# Changing a minibinder against a Clp protease subunit

The target is the ATP-dependent Clp protease proteolytic subunit from an unclassified Bosea.

Target sequence: MVDRVAETLAKASTAESLTIDVDSYGGEALAAVDLFVLLDRHPATHKVAFGAHVQSAAILPLLAGDERIARRGASVLIHPAHGGHPDDLAWIDRQIAKIIAARTGAPIEAITNEQSTEEPSGLEWCLQHKIFTRTLN

Starting binder: SPPPPSEGTLRFRITIEKNGKERVIDVEVSEEDAIENSYFPRRLGFSSKKLTREEKMKYAKALVDLALDGEPDSSYYSDDDQ

A model of the two together, with the target as the first chain:
């Protein structure tokens, strides 16, 4: 699937705008990083993301948007990766936290703390740390 | 407490627009499909085969380096760089 997304985006290298509409309860972390790279590196100058359900790995495609808009009733959950060797999971969690921090400008400690709580992030927290840049009224 | 039971499917829609014309990509990648099918992007020089744990980590490091491009390099994390 990801290779087909890459091919389609490459054929649309002159597109002016990307809209990324996220409604996902998670997914495989490495596939999500790959999709983030593809979207972030696309030459379109207008990248807008919407988030309805943005859980776990689904935060990564959201972060490809320069504007990140919370839909009504949006939910965000940042939690540790599961399934694998503990050292690999710890490394992956740290890298995702770094990607989030680099993209949003949030302190990395705020992100890693949120990972450890495993509870939904409040809308105010998401706006404060620029997970969302604004809400959809 | 036990880990969340989310068998997540990475799901989002990409709308591509140029000159008022739209193209839509519906993205859906299940965690199971990514793990079992040796989810491996050939465009990064990897083969489409089932990967060992070590091969997956090499792939993961390459992807993370691309995601953080323009940031300080990976030497922050790994090196006894001296």
């Amino acid at each position: 699937m990801v290779d087909r997304v890459a091919e389609t985006l490459a054929k649309a290298s002159t597109a002016e705008s990307l809209t990324i509409d996220v409604d996902s309860y998670g997914g495989e972390a490495l596939a999500a990083v790959d999709l983030f790279v593809l979207l972030d590196r696309h030459p379109a100058t207008h990248k807008v993301a919407f988030g309805a359900h943005v859980q776990s790995a689904a935060i990564l495609p959201l972060l490809a948007g320069d504007e990140r808009i919370a839909r009504r009733g949006a939910s965000v959950l940042i939690h540790p990766a599961h399934g694998g060797h503990p050292d690999d999971l710890a490394w992956i969690d740290r890298q995702i936290a770094k990607i989030i921090a680099a993209r949003t400008g949030a302190p990395i400690e705020a992100i890693t703390n949120e990972q450890s709580t495993e509870e939904p992030s409040g809308l105010e927290w998401c706006l404060q740390h620029k997970i969302f840049t604004r809400t959809l009224n | 407490s036990p880990p969340p039971p989310s068998e997540g499917t990475l799901r989002f829609r990409i709308t591509i627009e140029k000159n008022g014309k739209e193209r839509v990509i519906d993205v859906e990648v299940s965690e199971e499909d990514a793990i079992e099918n040796s989810y491996f992007p050939r465009r990064l020089g990897f083969s489409s085969k089932k990967l060992t744990r070590e091969e997956k980590m090499k792939y993961a490091k390459a992807l993370v380096d691309l995601a953080l491009d323009g940031e300080p390099d990976s030497s922050y994390y790994s090196d006894d760089d001296q």

All structures and binding effects here are computed predictions, not measurements.

## 1. G8I, L10M, A34N

Problem: Is the binder with G8I, L10M and A34N expected to keep, gain or lose binding?

Solution: It is likely to lose binding, so the starting design remains the parent. In the binder's first strand, M10 keeps the backbone hydrogen bond to target G26 but loses leucine's packing against target L35 and A58. Among the loop changes, I8 reaches target Y25 and N34 still touches target E28. Branched leucine may fit its hydrophobic site better than flexible methionine, though no change is isolated.

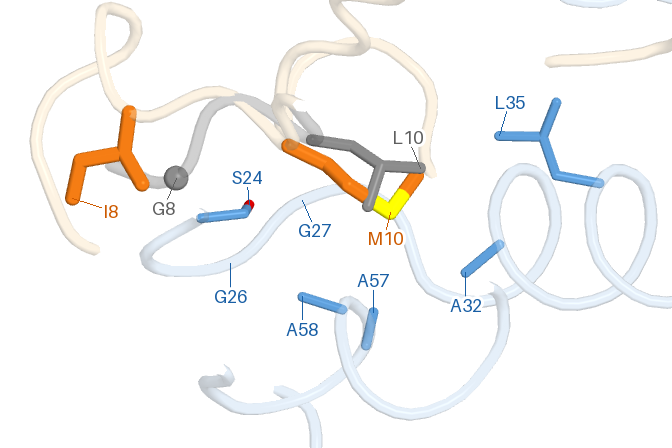
L10M and G8I near target G26, A32, L35 and A58, with old side chains gray, new ones orange and target residues blue. Only one of the repeated predictions is pictured each time, with dashes for its possible hydrogen bonds; some don't hold up in repeat predictions, and the text doesn't count them.

## 2. R23K, R43Y, Y59F

Problem: Would R23K, R43Y and Y59F leave binding unaffected?

Solution: Yes, predicted binding is essentially unchanged, and the parent stays. R43Y, in the first helix, gives up salt bridges to target D3 and D34, but the binder's neighboring R42 takes them over, which may compensate. K23 in the second strand packs against target T8, while F59 in the second helix makes no lasting contact.

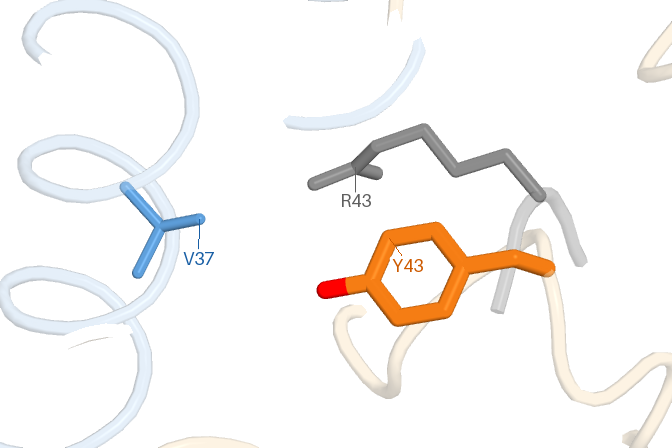
R43Y near target V37, with the old binder overlaid on the new pose.

## 3. R11Q, E17L, R43Y

Problem: For binding, is the R11Q, E17L, R43Y variant an upgrade or a downgrade?

Solution: Neither; it is a predicted sideways move. Again the binder's R42 pairs with target D3 and D34 once R43 is gone. In the first strand, Q11 loses the backbone pairing with target D23 but holds on to target S24, and L17 preserves its backbone bonds.

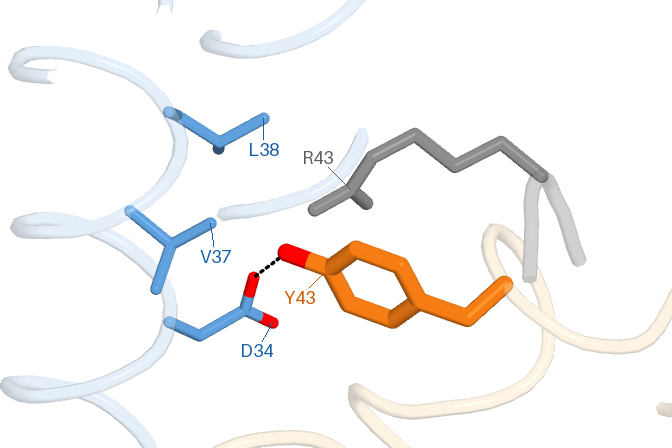
R43Y near target D34, V37 and L38, with the old binder overlaid on the new pose.

## 4. R13Q, I16R, R53K

Problem: Are R13Q, I16R and R53K together likely to strengthen binding?

Solution: No, they probably weaken it. Q13 keeps its backbone pairing with target D21, but R16, further along the strand, loses isoleucine's packing against target L9 and L18. In the second helix, K53 only grazes target H85 and D88, where arginine made a hydrogen bond and a salt bridge, respectively. Either placing a charge beside leucines or shortening residue 53 could account for the drop.

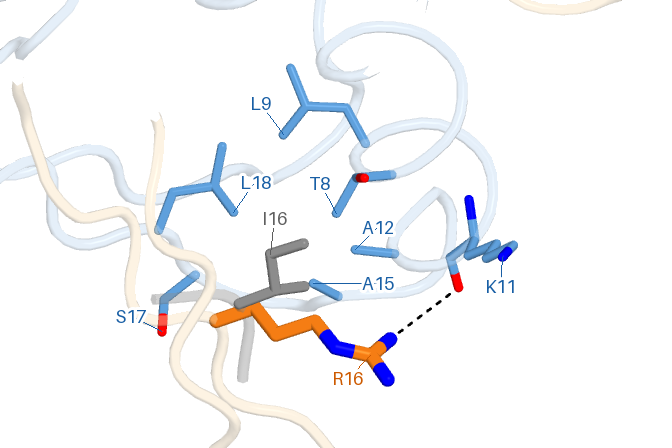
I16R near target L9, A12, A15 and L18.

## 5. E17L, R23K, Y77F

Problem: Should the E17L, R23K, Y77F variant bind worse than the parent?

Solution: No, it is predicted to bind about as well. L17 retains the backbone bonds to target E16 and S17, and K23 again rests on target T8. Binder loop position 77 stays clear of the target with either ring.

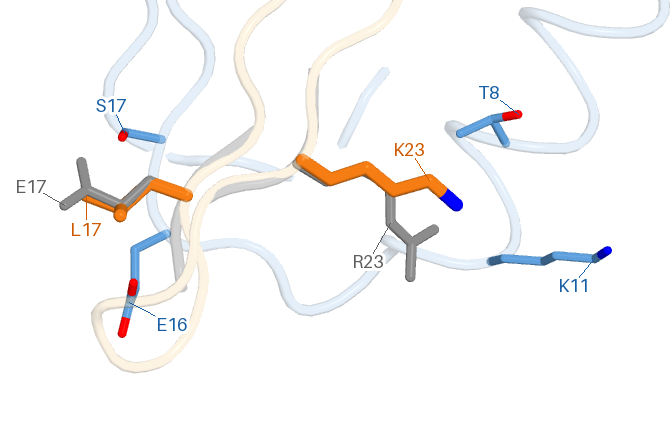
E17L and R23K near target T8, K11, E16 and S17.

## 6. R11K, R53Q, A67I

Problem: Do we expect R11K, R53Q and A67I to keep, gain or lose binding?

Solution: They are likely to lose binding. Neutral Q53 hydrogen-bonds to target D88 but forfeits the salt bridge and the contact with target H85. K11 loses its pairing with target D23, a loss tolerated in variant 3. I67, in the second helix, adds target V37 to its packing partners. Both variants that replace R53 fare worse, suggesting that arginine matters here, although crowding by I67 remains possible.

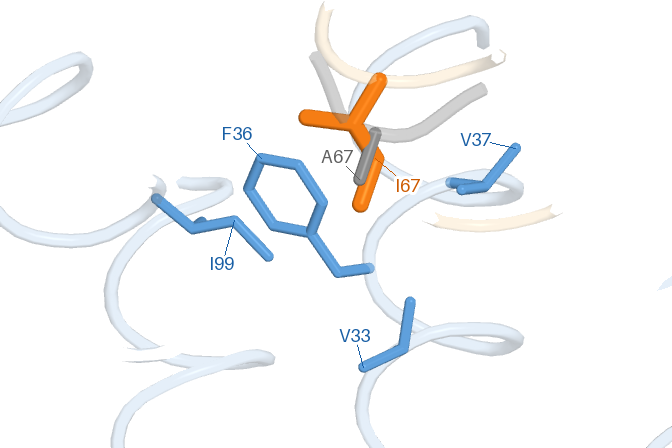
A67I near target V33, F36, V37 and I99.

## 7. E17L

Problem: Is it true that E17L alone would leave binding unaffected?

Solution: Yes, the prediction is essentially unchanged. Leucine makes the same backbone bonds to target E16 and S17 as glutamate. Strands pair through main-chain atoms, which probably explains why the charge is dispensable.

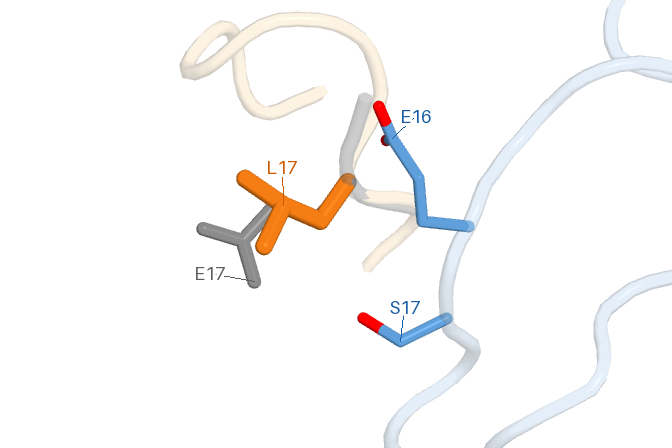
E17L beside target E16 and S17.

## 8. T9I, R43A, Y77F

Problem: Is the T9I, R43A, Y77F variant an upgrade or a downgrade?

Solution: Neither, according to the prediction. I9, just before the first strand, keeps the backbone bond to target S24, and F77 remains disengaged. A43 loses the salt bridges to target D3 and D34, and this time binder R42 does not step in. Those bridges therefore seem to contribute little, with or without a substitute.

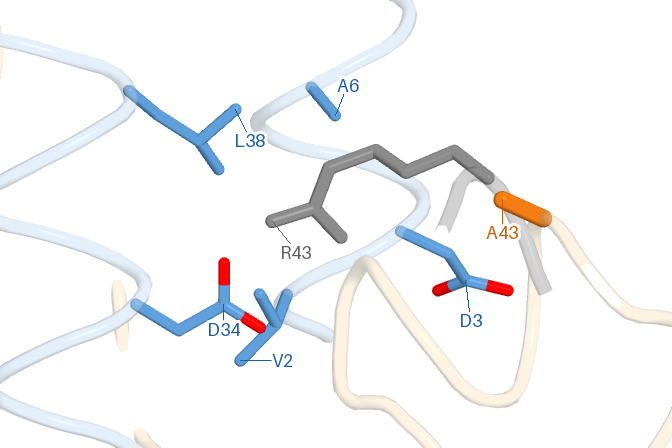
R43A near target D3, A6, D34 and L38.

## 9. R13Q, E17Q, Y76H

Problem: Are R13Q, E17Q and Y76H likely to strengthen binding?

Solution: No, they are probably neutral. Both glutamines preserve strand pairing, Q17 adds a hydrogen bond to target S17, and loop residue H76 finds no steady partner. Since R13Q is tolerated here, I16R and R53K become the likelier causes of the drop in variant 4.

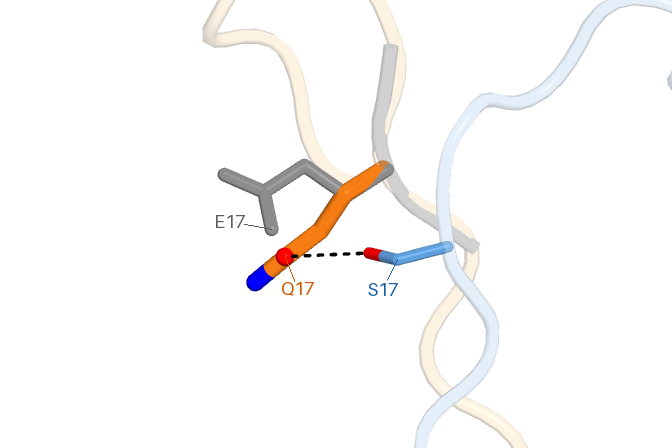
E17Q beside target S17.

## 10. F12L, Y39F, R42K

Problem: Should the F12L, Y39F, R42K variant bind worse than the parent?

Solution: No, it should bind about the same. The smaller L12 in the first strand keeps target V22 and P61 but loses target I20, L35 and L39. Lacking a hydroxyl, loop residue F39 drops the hydrogen bond to the backbone of target V2, while K42 gains a backbone bond to target D3. The contacts do not explain why so much lost packing is tolerated.

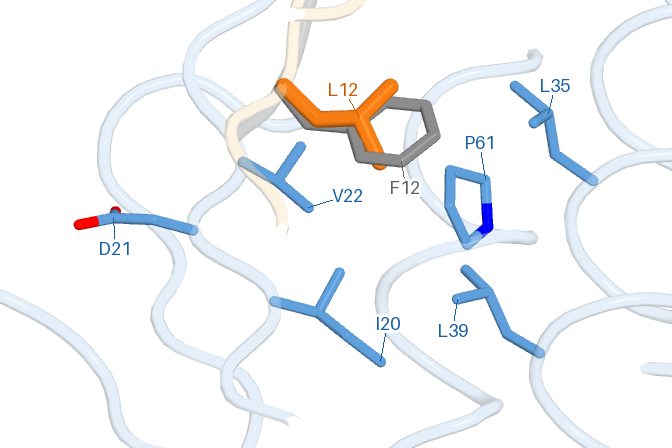
F12L near target I20, V22, L35, L39 and P61.

## 11. P4L, N19H, Y77D

Problem: Is the P4L, N19H, Y77D variant expected to keep, gain or lose binding?

Solution: It is likely to keep it. Loop residues L4 and D77 make no steady contact. H19, just past the first strand, adds a hydrogen bond to target E16, and binder D79 pairs with target K98. Such polar gains may be offset by the cost of displacing water.

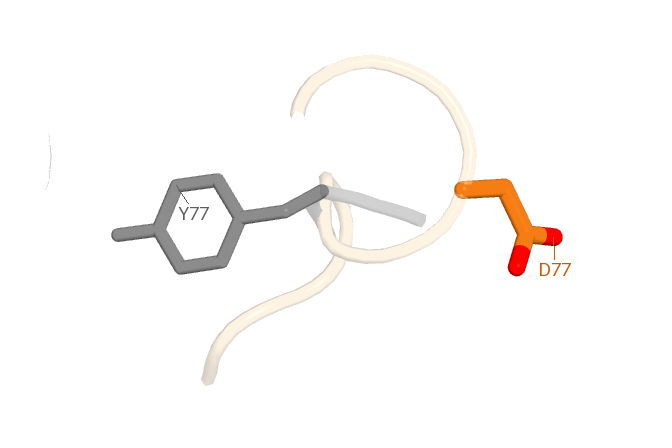
Y77D, with the old binder overlaid on the new pose and no target residue close enough to draw.

## 12. K18R, D69E, Y77R

Problem: Would K18R, D69E and Y77R leave binding unaffected?

Solution: Yes, the modelled binding hardly moves. R18, ending the first strand, extends its packing from target T14 to target A15 and E16. Loop residue E69 loses aspartate's salt bridge to target R41, and R77 touches nothing steadily. The gain and loss may cancel, or both may be minor.

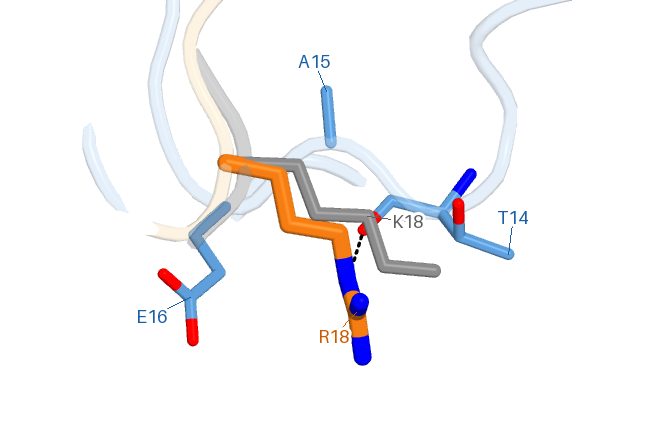
K18R near target T14, A15 and E16.

## 13. E17D, E31Q, K61R

Problem: Is the E17D, E31Q, K61R variant an upgrade or a downgrade?

Solution: It is predicted to be neither. D17 keeps the strand pairing, loop residue Q31 stays off the target, and R61 in the second helix lies against target W91 as lysine did. Binder R53 loses its hydrogen bond to target H85, suggesting that this bond alone is not essential.

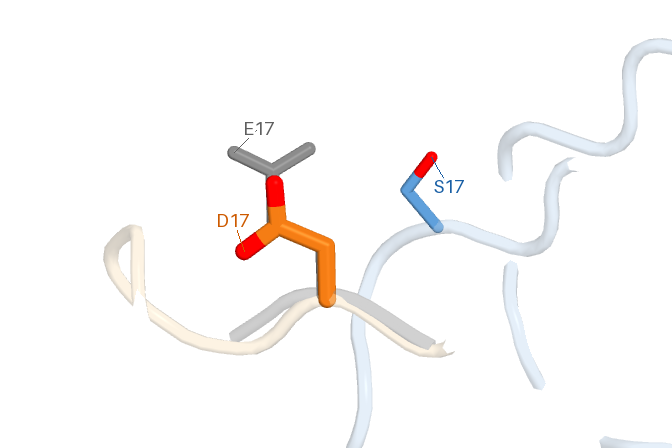
E17D beside target S17.

## 14. E17M

Problem: Is E17M likely to strengthen binding?

Solution: No, it is probably neutral. Methionine preserves the backbone bonds to target E16 and S17 and finds no new packing. Binder L10 slips off target P61, as it does in several other neutral variants.

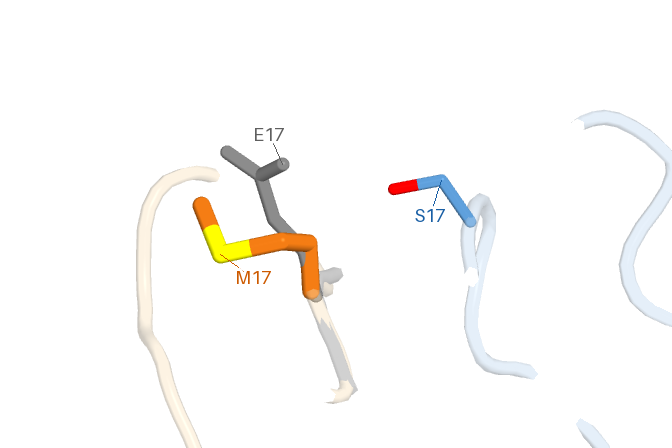
E17M beside target S17.

## 15. P3D, Y39L, E71L

Problem: Should the P3D, Y39L, E71L variant bind worse than the parent?

Solution: No, its predicted binding is about the same. All these changes lie in loops. Binder D3 makes no contact, and L39 gives up tyrosine's hold on target V2 and A31. L71 newly packs against target F36, I99, A102 and R103, a largely hydrophobic patch that may repay the loss.

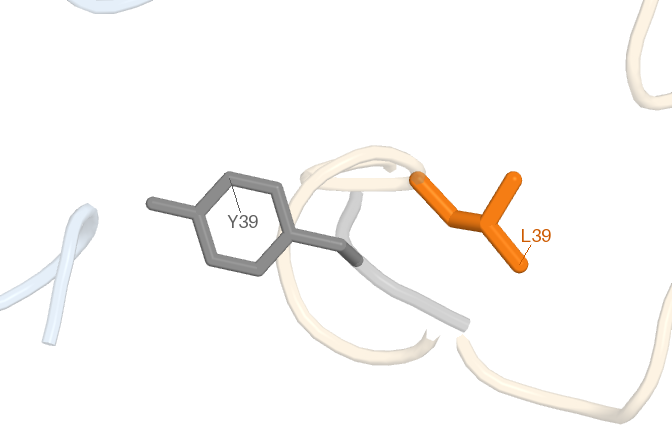
Y39L, with the old binder overlaid on the new pose and no target residue close enough to draw.

## 16. K56Y

Problem: Is K56Y expected to keep, gain or lose binding?

Solution: It is likely to gain binding, and this variant becomes the parent. Lysine at this position in the second helix had no steady contact. Tyrosine packs against target E28 and L30 and hydrogen-bonds to E28, plausibly because its rigid ring covers nonpolar surface while presenting a hydroxyl. Binder T9 also gains a backbone bond to target G26, and binder L10 reaches target G27 and A31. With no accompanying change, K56Y earns the credit.

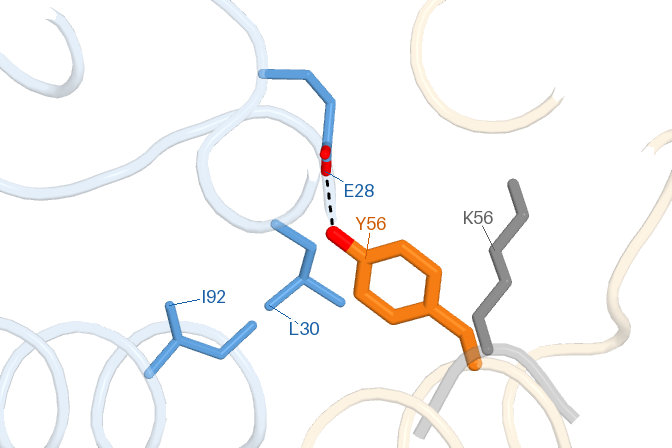
K56Y near target E28, L30 and I92.

## 17. P4Y

Problem: Would adding P4Y to the new parent leave binding unaffected?

Solution: Yes, no real shift is predicted, so only K56Y carries forward. Neither proline nor tyrosine engages the target from the binder's N-terminal loop. The bond between binder T9 and target G26 disappears, so it probably is not the source of the K56Y gain.

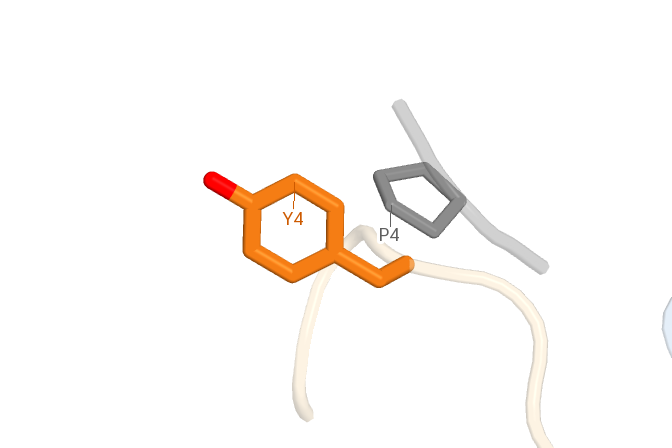
P4Y, with the old binder overlaid on the new pose and no target residue close enough to draw.

## 18. T9V, I14V, F40Y

Problem: Is adding T9V, I14V and F40Y an upgrade or a downgrade?

Solution: It is a predicted upgrade, and all three changes are kept. V9 holds the backbone bond to target S24 but not that to target G26. The shorter V14, in the first strand, now only brushes target L39. Y40, in the first helix, retains phenylalanine's backbone bond to target D34 and its packing against target D34, V37 and L38. These contacts do not explain the gain, and no single change can be credited.

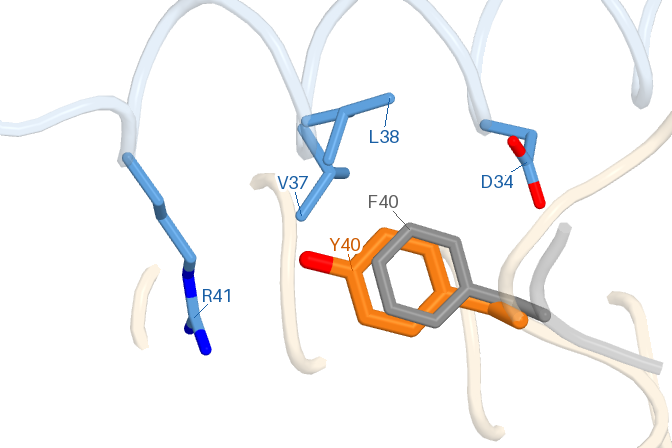
F40Y near target D34, V37, L38 and R41.

## What the target asks of a binder

The best design carries T9V, I14V, F40Y and K56Y. It is predicted to bind far better than the starting design, with a confidently modelled interface.

Final binder: SPPPPSEGVLRFRVTIEKNGKERVIDVEVSEEDAIENSYYPRRLGFSSKKLTREEYMKYAKALVDLALDGEPDSSYYSDDDQ

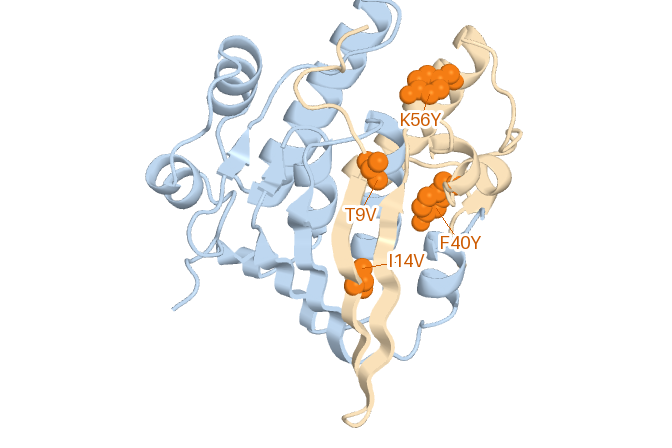
The final complex, with the target pale blue, the binder pale orange and side chains that differ from the start as orange spheres.

The predictions favor a binder strand, running through positions 10 to 17, that pairs by its backbone with the target between E16 and G26. Side chains at binder positions 11, 13 and 17 can vary. Hydrophobic ones suit the positions between: L10 against target A32 and A58, phenylalanine or leucine at 12 against target V22, and I16 against target L9 and L18.

On the binder's second helix, they favor tyrosine at 56 over target E28 and L30, the clearest single gain, and arginine at 53 beside target H85 and D88. Binder M57, L63, V64, A67 and L68, mostly untested, cover target L30, F36, W91 and I99. An aromatic ring at binder position 40 lies against target V37 and L38.

The changes to be wary of are L10M, I16R, A67I and replacing R53, though each appears only in combination. Varying binder positions 4, 43, 76 or 77, or adding peripheral polar contacts, brings no predicted benefit in these variants.